# Tuning a minibinder against a DUF4878 protein

The target is a DUF4878 domain-containing protein from Flavobacteriaceae, or possibly one domain of it.

Target sequence: MKNLIMILLVVLSVSCNGQDNNMKDTPIVTVIKLQSSEALLNFDEAKKYIDVEKVFGENPESKKSPQEEWKEMVTFFYNLGDNKKFTNQFKYFNYNITETIDVSNAKVKFAAINQDSHIKEIIYSLDKIKDRWKVTNIQYVN

Starting binder sequence: EEEEEEDESPYLVYYLDKETNTIQMSSVMIDKDATDEEVIEAAQENGLEVKGPGEVIIVRGDNFVVIEIEK

Every structure here is predicted, and every binding outcome is computed from those structures rather than measured.

## The second strand and its surroundings

Problem: The starting binder is our template, the design to beat. Its second-strand M25 rests against target F90. How does M25→E alter the interaction?

Solution: The predicted interaction weakens, and the mutant has no reliable docking arrangement. Charged glutamate is probably a poor substitute for oily methionine beside an aromatic ring.

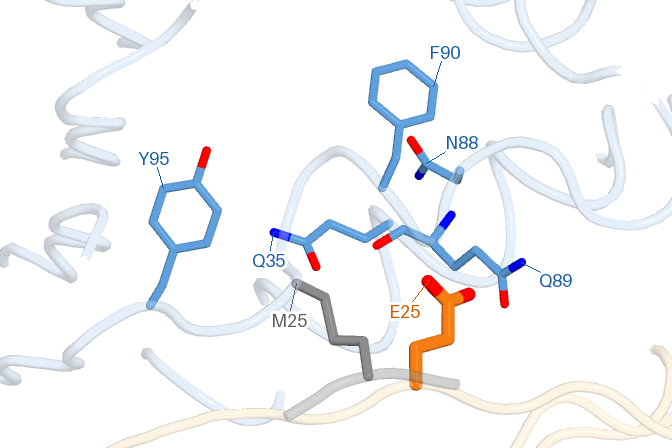
M25→E near target F90 and Y95, with the old side chain gray, the new one orange and target residues blue. These views use one predicted model apiece and draw its polar contacts as dashes; some don't hold up in repeat predictions, and the text doesn't count them.

Problem: Binder M29, on the same strand, has no consistent target contact. Is M29→F tighter, looser or the same?

Solution: About the same, by prediction. The binder shifts and the new ring meets target F86, but that contact brings no clear benefit.

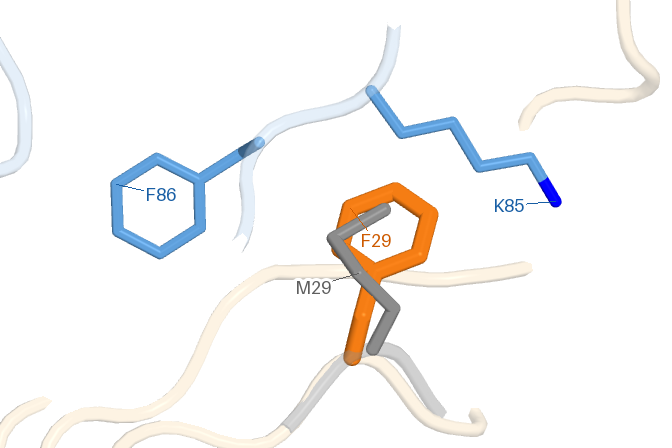
M29→F with target K85 and F86.

Problem: Binder E55, on the third strand, only grazes target K24. What happens to binding with E55→L?

Solution: Predicted binding gets weaker, so we keep the template. Leucine merely brushes target V29. Binder L16 picks up target I28, while binder F64 loses target M23. Giving up a negative charge near lysine may matter, but such faint contacts explain little.

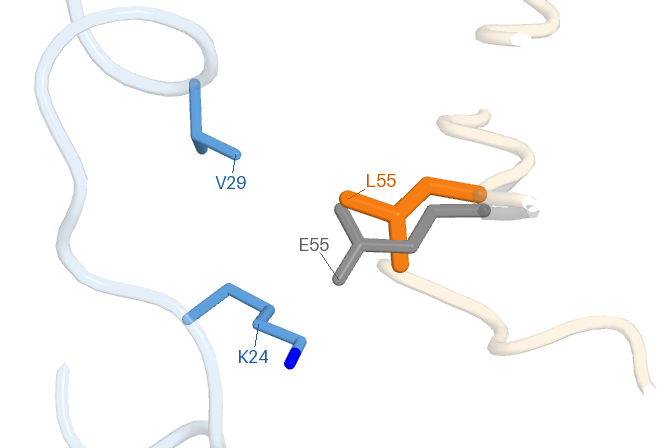
E55→L with target K24 and V29.

Problem: Binder I23 nestles among target I32, Y95, I97 and F110, and its backbone hydrogen-bonds to that of Y95. Binder Q44, in the helix, has no lasting contact. What affinity change is expected from I23→E plus Q44→N?

Solution: A large predicted decrease, with no dependable placement of the binder. Burying a charge in that hydrophobic pocket is the likely cost, although the paired mutations leave this unproven.

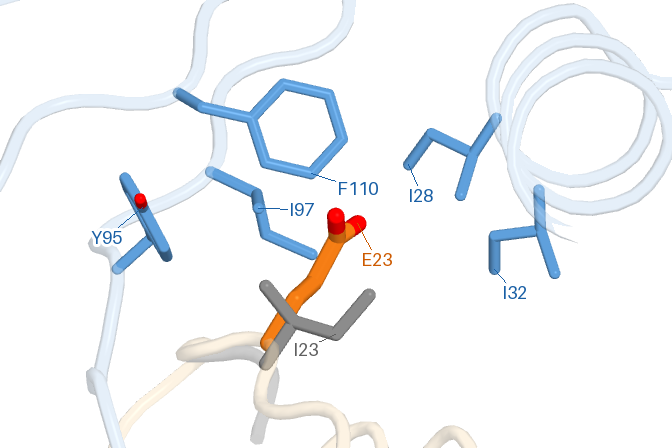
I23→E laid onto the template's pose, with target I32, Y95, I97 and F110.

Problem: Binder T22, on the second strand, lies against target Y95 and N96. Does T22→R undermine what the template does well?

Solution: Yes, modelled binding is weaker. The binder moves, and arginine touches target I113 in place of both earlier partners. Compact, branched threonine probably fits better where binder and target strands pair.

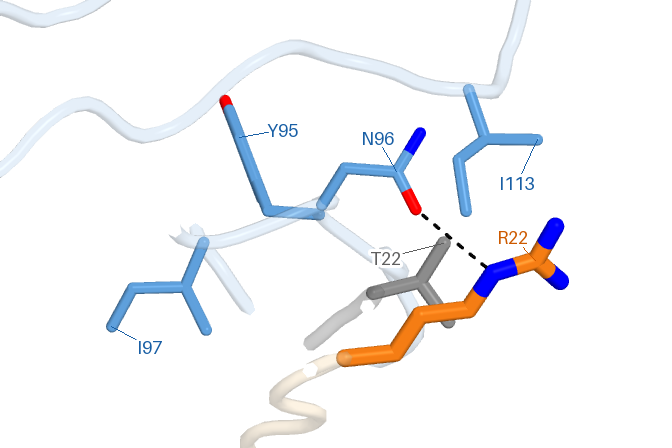
T22→R with target Y95, N96 and I113.

## The binder's tail and first strand

Problem: Binder E70, in the tail, makes no regular contact with the target. Could E70→N tighten the hold?

Solution: No, the predicted hold stays similar. Asparagine finds no steady partner either, suggesting that this charge matters little to the interface.

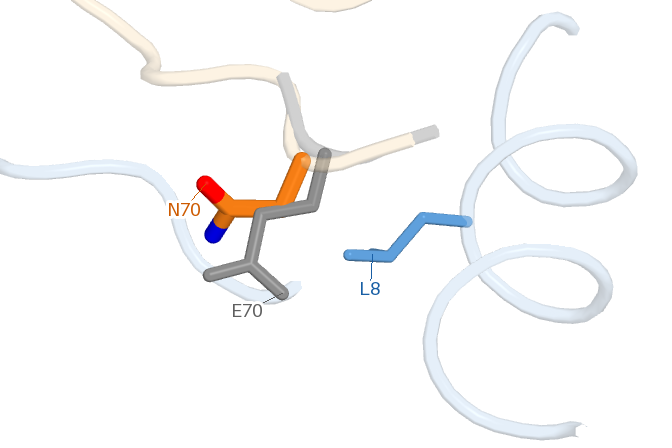
E70→N with target L8, the old binder laid onto the new pose.

Problem: Binder P10, on the first strand, leans on target L40. How does P10→Q affect the interaction?

Solution: The predicted interaction is essentially unaltered. Glutamine also reaches L40, so proline's rigid ring seems unnecessary for this contact.

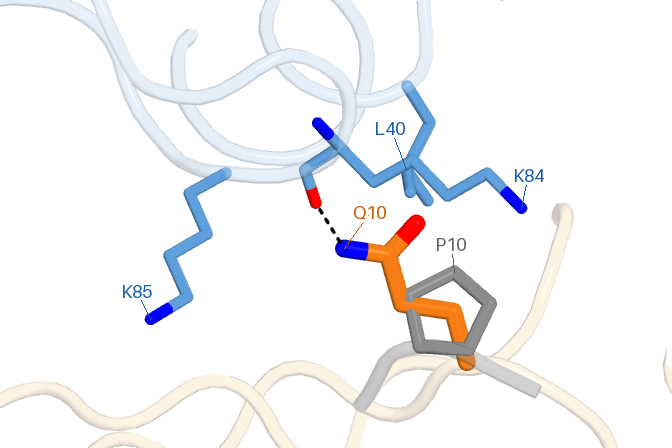
P10→Q with target L40, K84 and K85.

Problem: Farther along that strand, binder Y14 sits against I32 and S36 of a target helix. What is the verdict on Y14→P?

Solution: Much looser in the prediction, which yields no convincing bound arrangement. Proline removes both the aromatic surface and a backbone hydrogen-bond donor, so it may disrupt the binder's sheet as well as the contact.

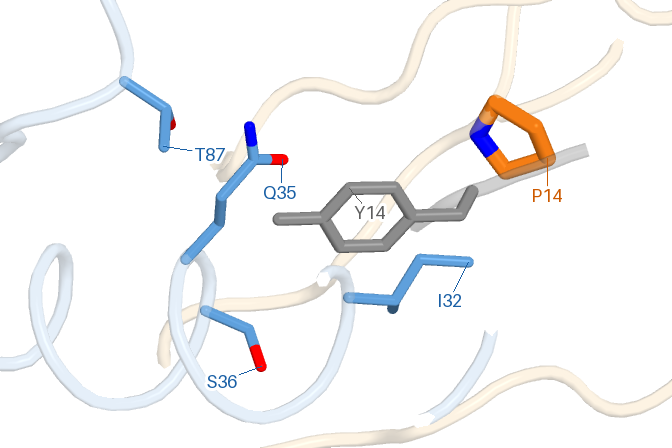
Y14→P laid onto the template's pose, with target I32, Q35 and S36.

## The fourth strand

Problem: Binder F64 spans target M23, K33 and E45. What happens if we go with F64→L?

Solution: Binding is predicted to weaken. The binder repositions, leucine keeps only K33, and binder V66 also loses target M23. The smaller side chain apparently cannot cover the same surface.

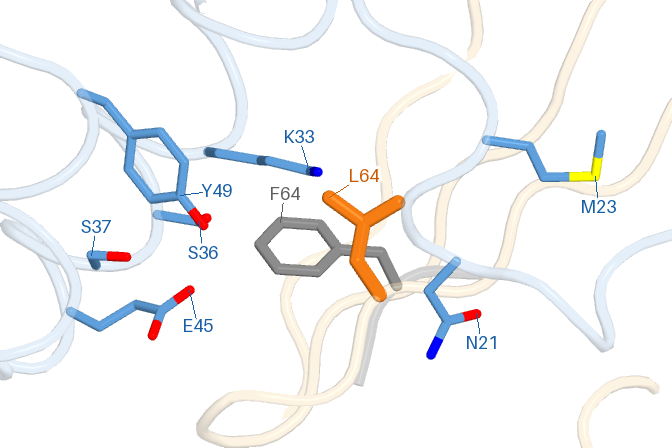
F64→L with target M23, K33 and E45.

Problem: The template retains F64 against those three target residues, while binder I67, on the same strand, has no stable contact. What affinity change is expected from F64→Y with I67→Q?

Solution: A predicted decrease. In a shifted pose, tyrosine touches target D20, M23 and K33, and hydrogen-bonds to S36, S37 and the K33 backbone. Binder N21 adds a hydrogen bond to the backbone of target I97, while binder Q67 has no steady partner. These gains don't explain the decline. Burying a hydroxyl may be costly, or losing isoleucine may unsettle the binder's fold, and this mutant cannot separate the two.

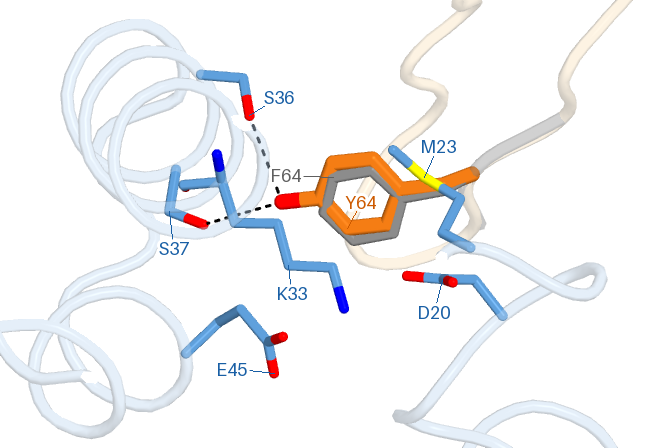
F64→Y with target D20, M23, K33, S36 and S37, the old binder laid onto the new pose.

## The first strand against the target helix

Problem: Binder L16 touches target I32. Does L16→F undermine the template's grip?

Solution: Yes, predicted binding falls sharply, and no trustworthy docking emerges. Both side chains are hydrophobic, so shape is the likelier issue: a rigid ring may not fit where leucine does.

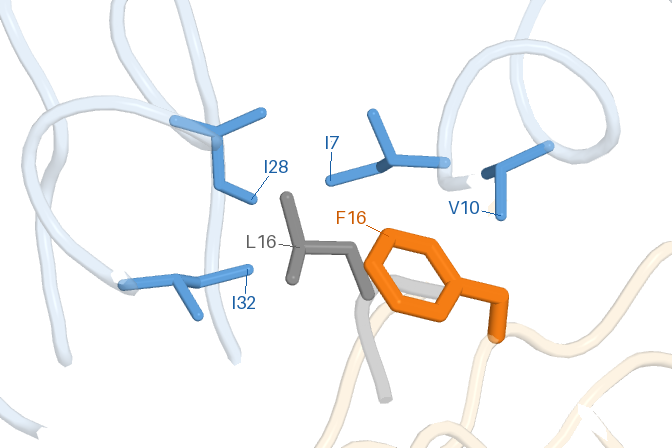
L16→F with target I28 and I32.

Problem: Binder Y14 lies over target I32 and S36. Could Y14→W give a tighter hold?

Solution: Yes, the predicted hold is tighter, and this mutant becomes the template. As the binder shifts, tryptophan keeps I32, reaches target Q35 and F93, and hydrogen-bonds to S36. Binder F64 also meets target S36. The larger ring system probably suits this partly polar patch by offering both broad hydrophobic surface and an NH donor.

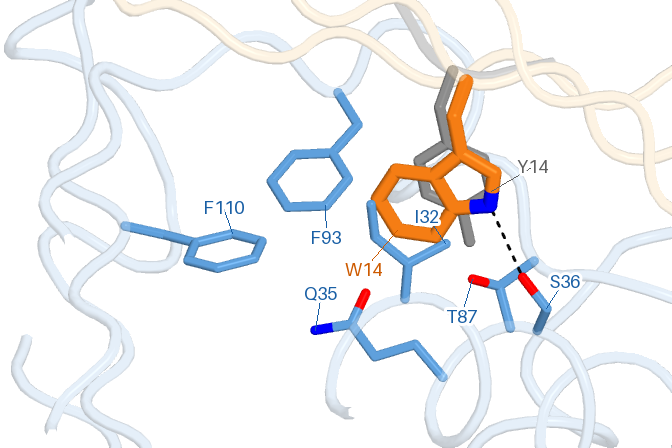
Y14→W with target I32, Q35, S36 and F93.

## The second strand beside the aromatic patch

Problem: In the W14 template, binder M25 contacts target F90 and F93 and shares a backbone hydrogen bond with F93. How does M25→E change the interaction here?

Solution: The computed interaction is diminished. The binder shifts, glutamate only skims target N88, and binder W14 loses target F93. Methionine seems to support both the aromatic packing and the strand pairing.

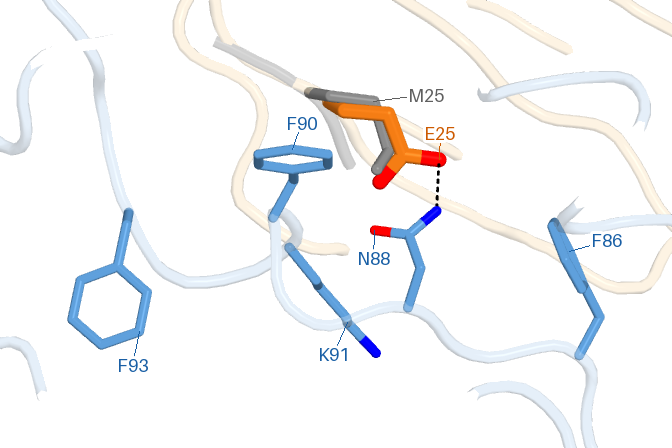
M25→E with target N88, F90 and F93.

Problem: In the same template, binder M25 sits on target F90 and F93, and binder M29 touches target K85. Is M25→E plus M29→F tighter, looser or the same?

Solution: Looser, the model predicts. In the altered pose, phenylalanine meets target K84 and F86, and binder T22 gains target Y95. But glutamate hardly reaches target F90 and K91, and binder W14 again loses target F93. Since M25→E also fares worse alone, it is the probable cause, and the added ring does not make up for it.

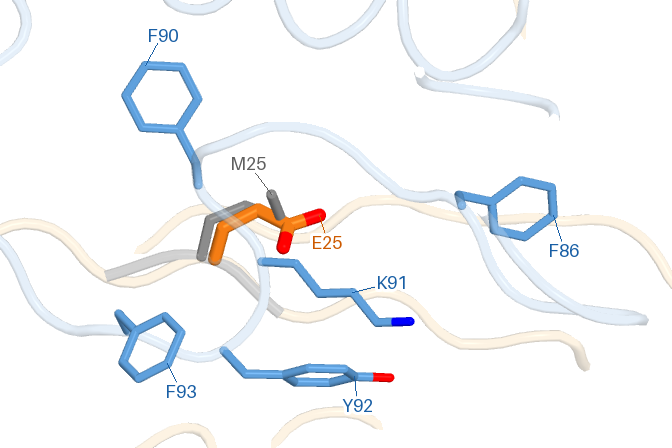
M25→E with target F90, K91 and F93.

## The loop and flanking contacts

Problem: Binder D62, in a loop, presses against target E45, placing two negative charges close together. Binder V66, on the fourth strand, touches target M23. What happens with D62→S and V66→F?

Solution: Predicted binding improves, and both mutations join W14 in the template. Serine hydrogen-bonds to target N42 and E45, while phenylalanine lies against target K24 and V29. The binder shifts, and its F64 regains target E45. Binder L16 loses target I32, and binder I57 and F64 lose target M23. Relieved repulsion and new ring packing could each help, but neither mutation is tested alone.

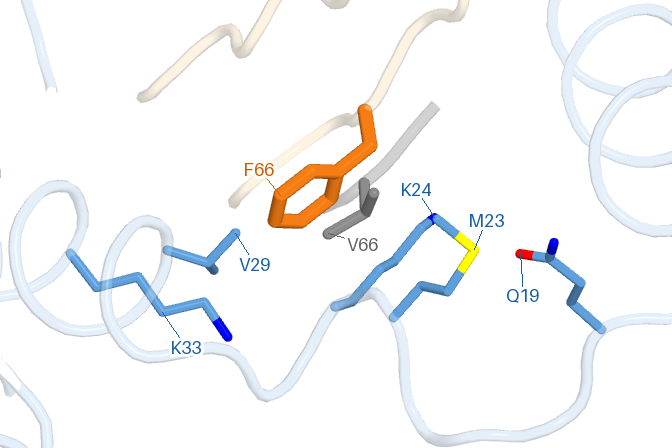
V66→F with target M23, K24 and V29.

Problem: Binder N46, in the helix, now only brushes target K91, and third-strand V59 rests on target S36. What affinity change is expected from N46→P with V59→I?

Solution: A predicted decrease, so neither is kept. Proline has no consistent contact, isoleucine still touches S36, and binder S27 loses target F86. Proline may distort the helix, or isoleucine may crowd its site, but the contacts don't settle which.

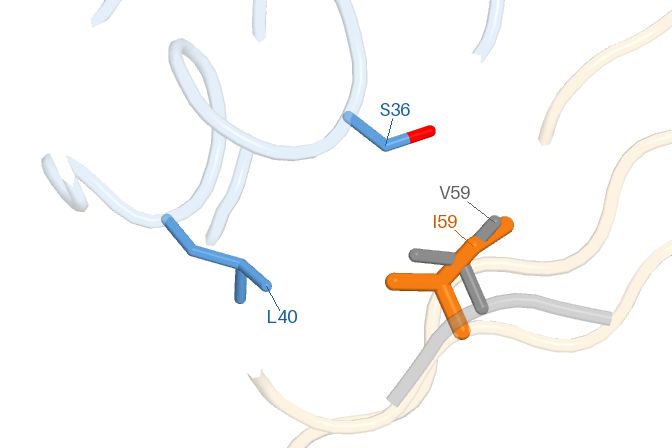
V59→I with target S36 and L40.

## What this target wants

The best design carries Y14→W, D62→S and V66→F. It has a confidently modelled interface and is predicted to bind far better than the starting binder.

Final binder sequence: EEEEEEDESPYLVWYLDKETNTIQMSSVMIDKDATDEEVIEAAQENGLEVKGPGEVIIVRGSNFVFIEIEK

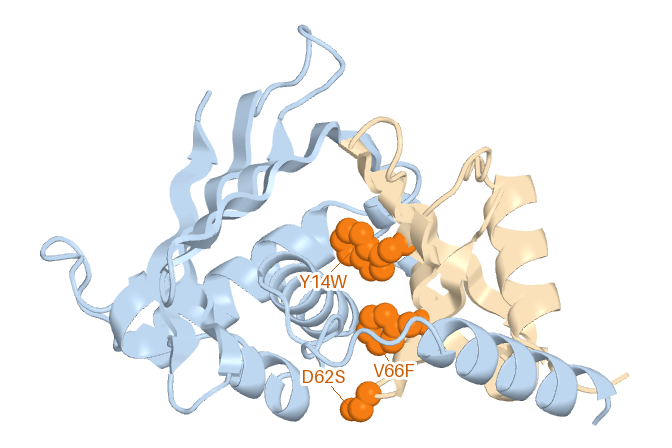
The final complex, with the target pale blue, the binder pale orange and side chains that differ from the start as orange spheres.

The predictions favor a binder strand paired with the target's backbone, with binder N21, I23 and M25 bonding to target I97, Y95 and F93 respectively. Its side chains should be hydrophobic at 23, facing target I32, I97 and F110, and at 25, facing target F90 and F93, with compact threonine at 22.

Against the target's helices, they favor tryptophan at binder position 14 and phenylalanine at 64. A small, neutral hydrogen-bonding residue at 62, near target E45, and an aromatic ring at 66, against target K24 and V29, are favored as a pair. Binder positions 10, 29 and 70 tolerate the substitutions tried.

The models argue against glutamate at binder position 25 and probably 23, proline at 14, phenylalanine at 16, arginine at 22, and leucine at 55 or 64. They also disfavor the pairs F64→Y with I67→Q and N46→P with V59→I. Extra contacts alone do not guarantee stronger predicted binding.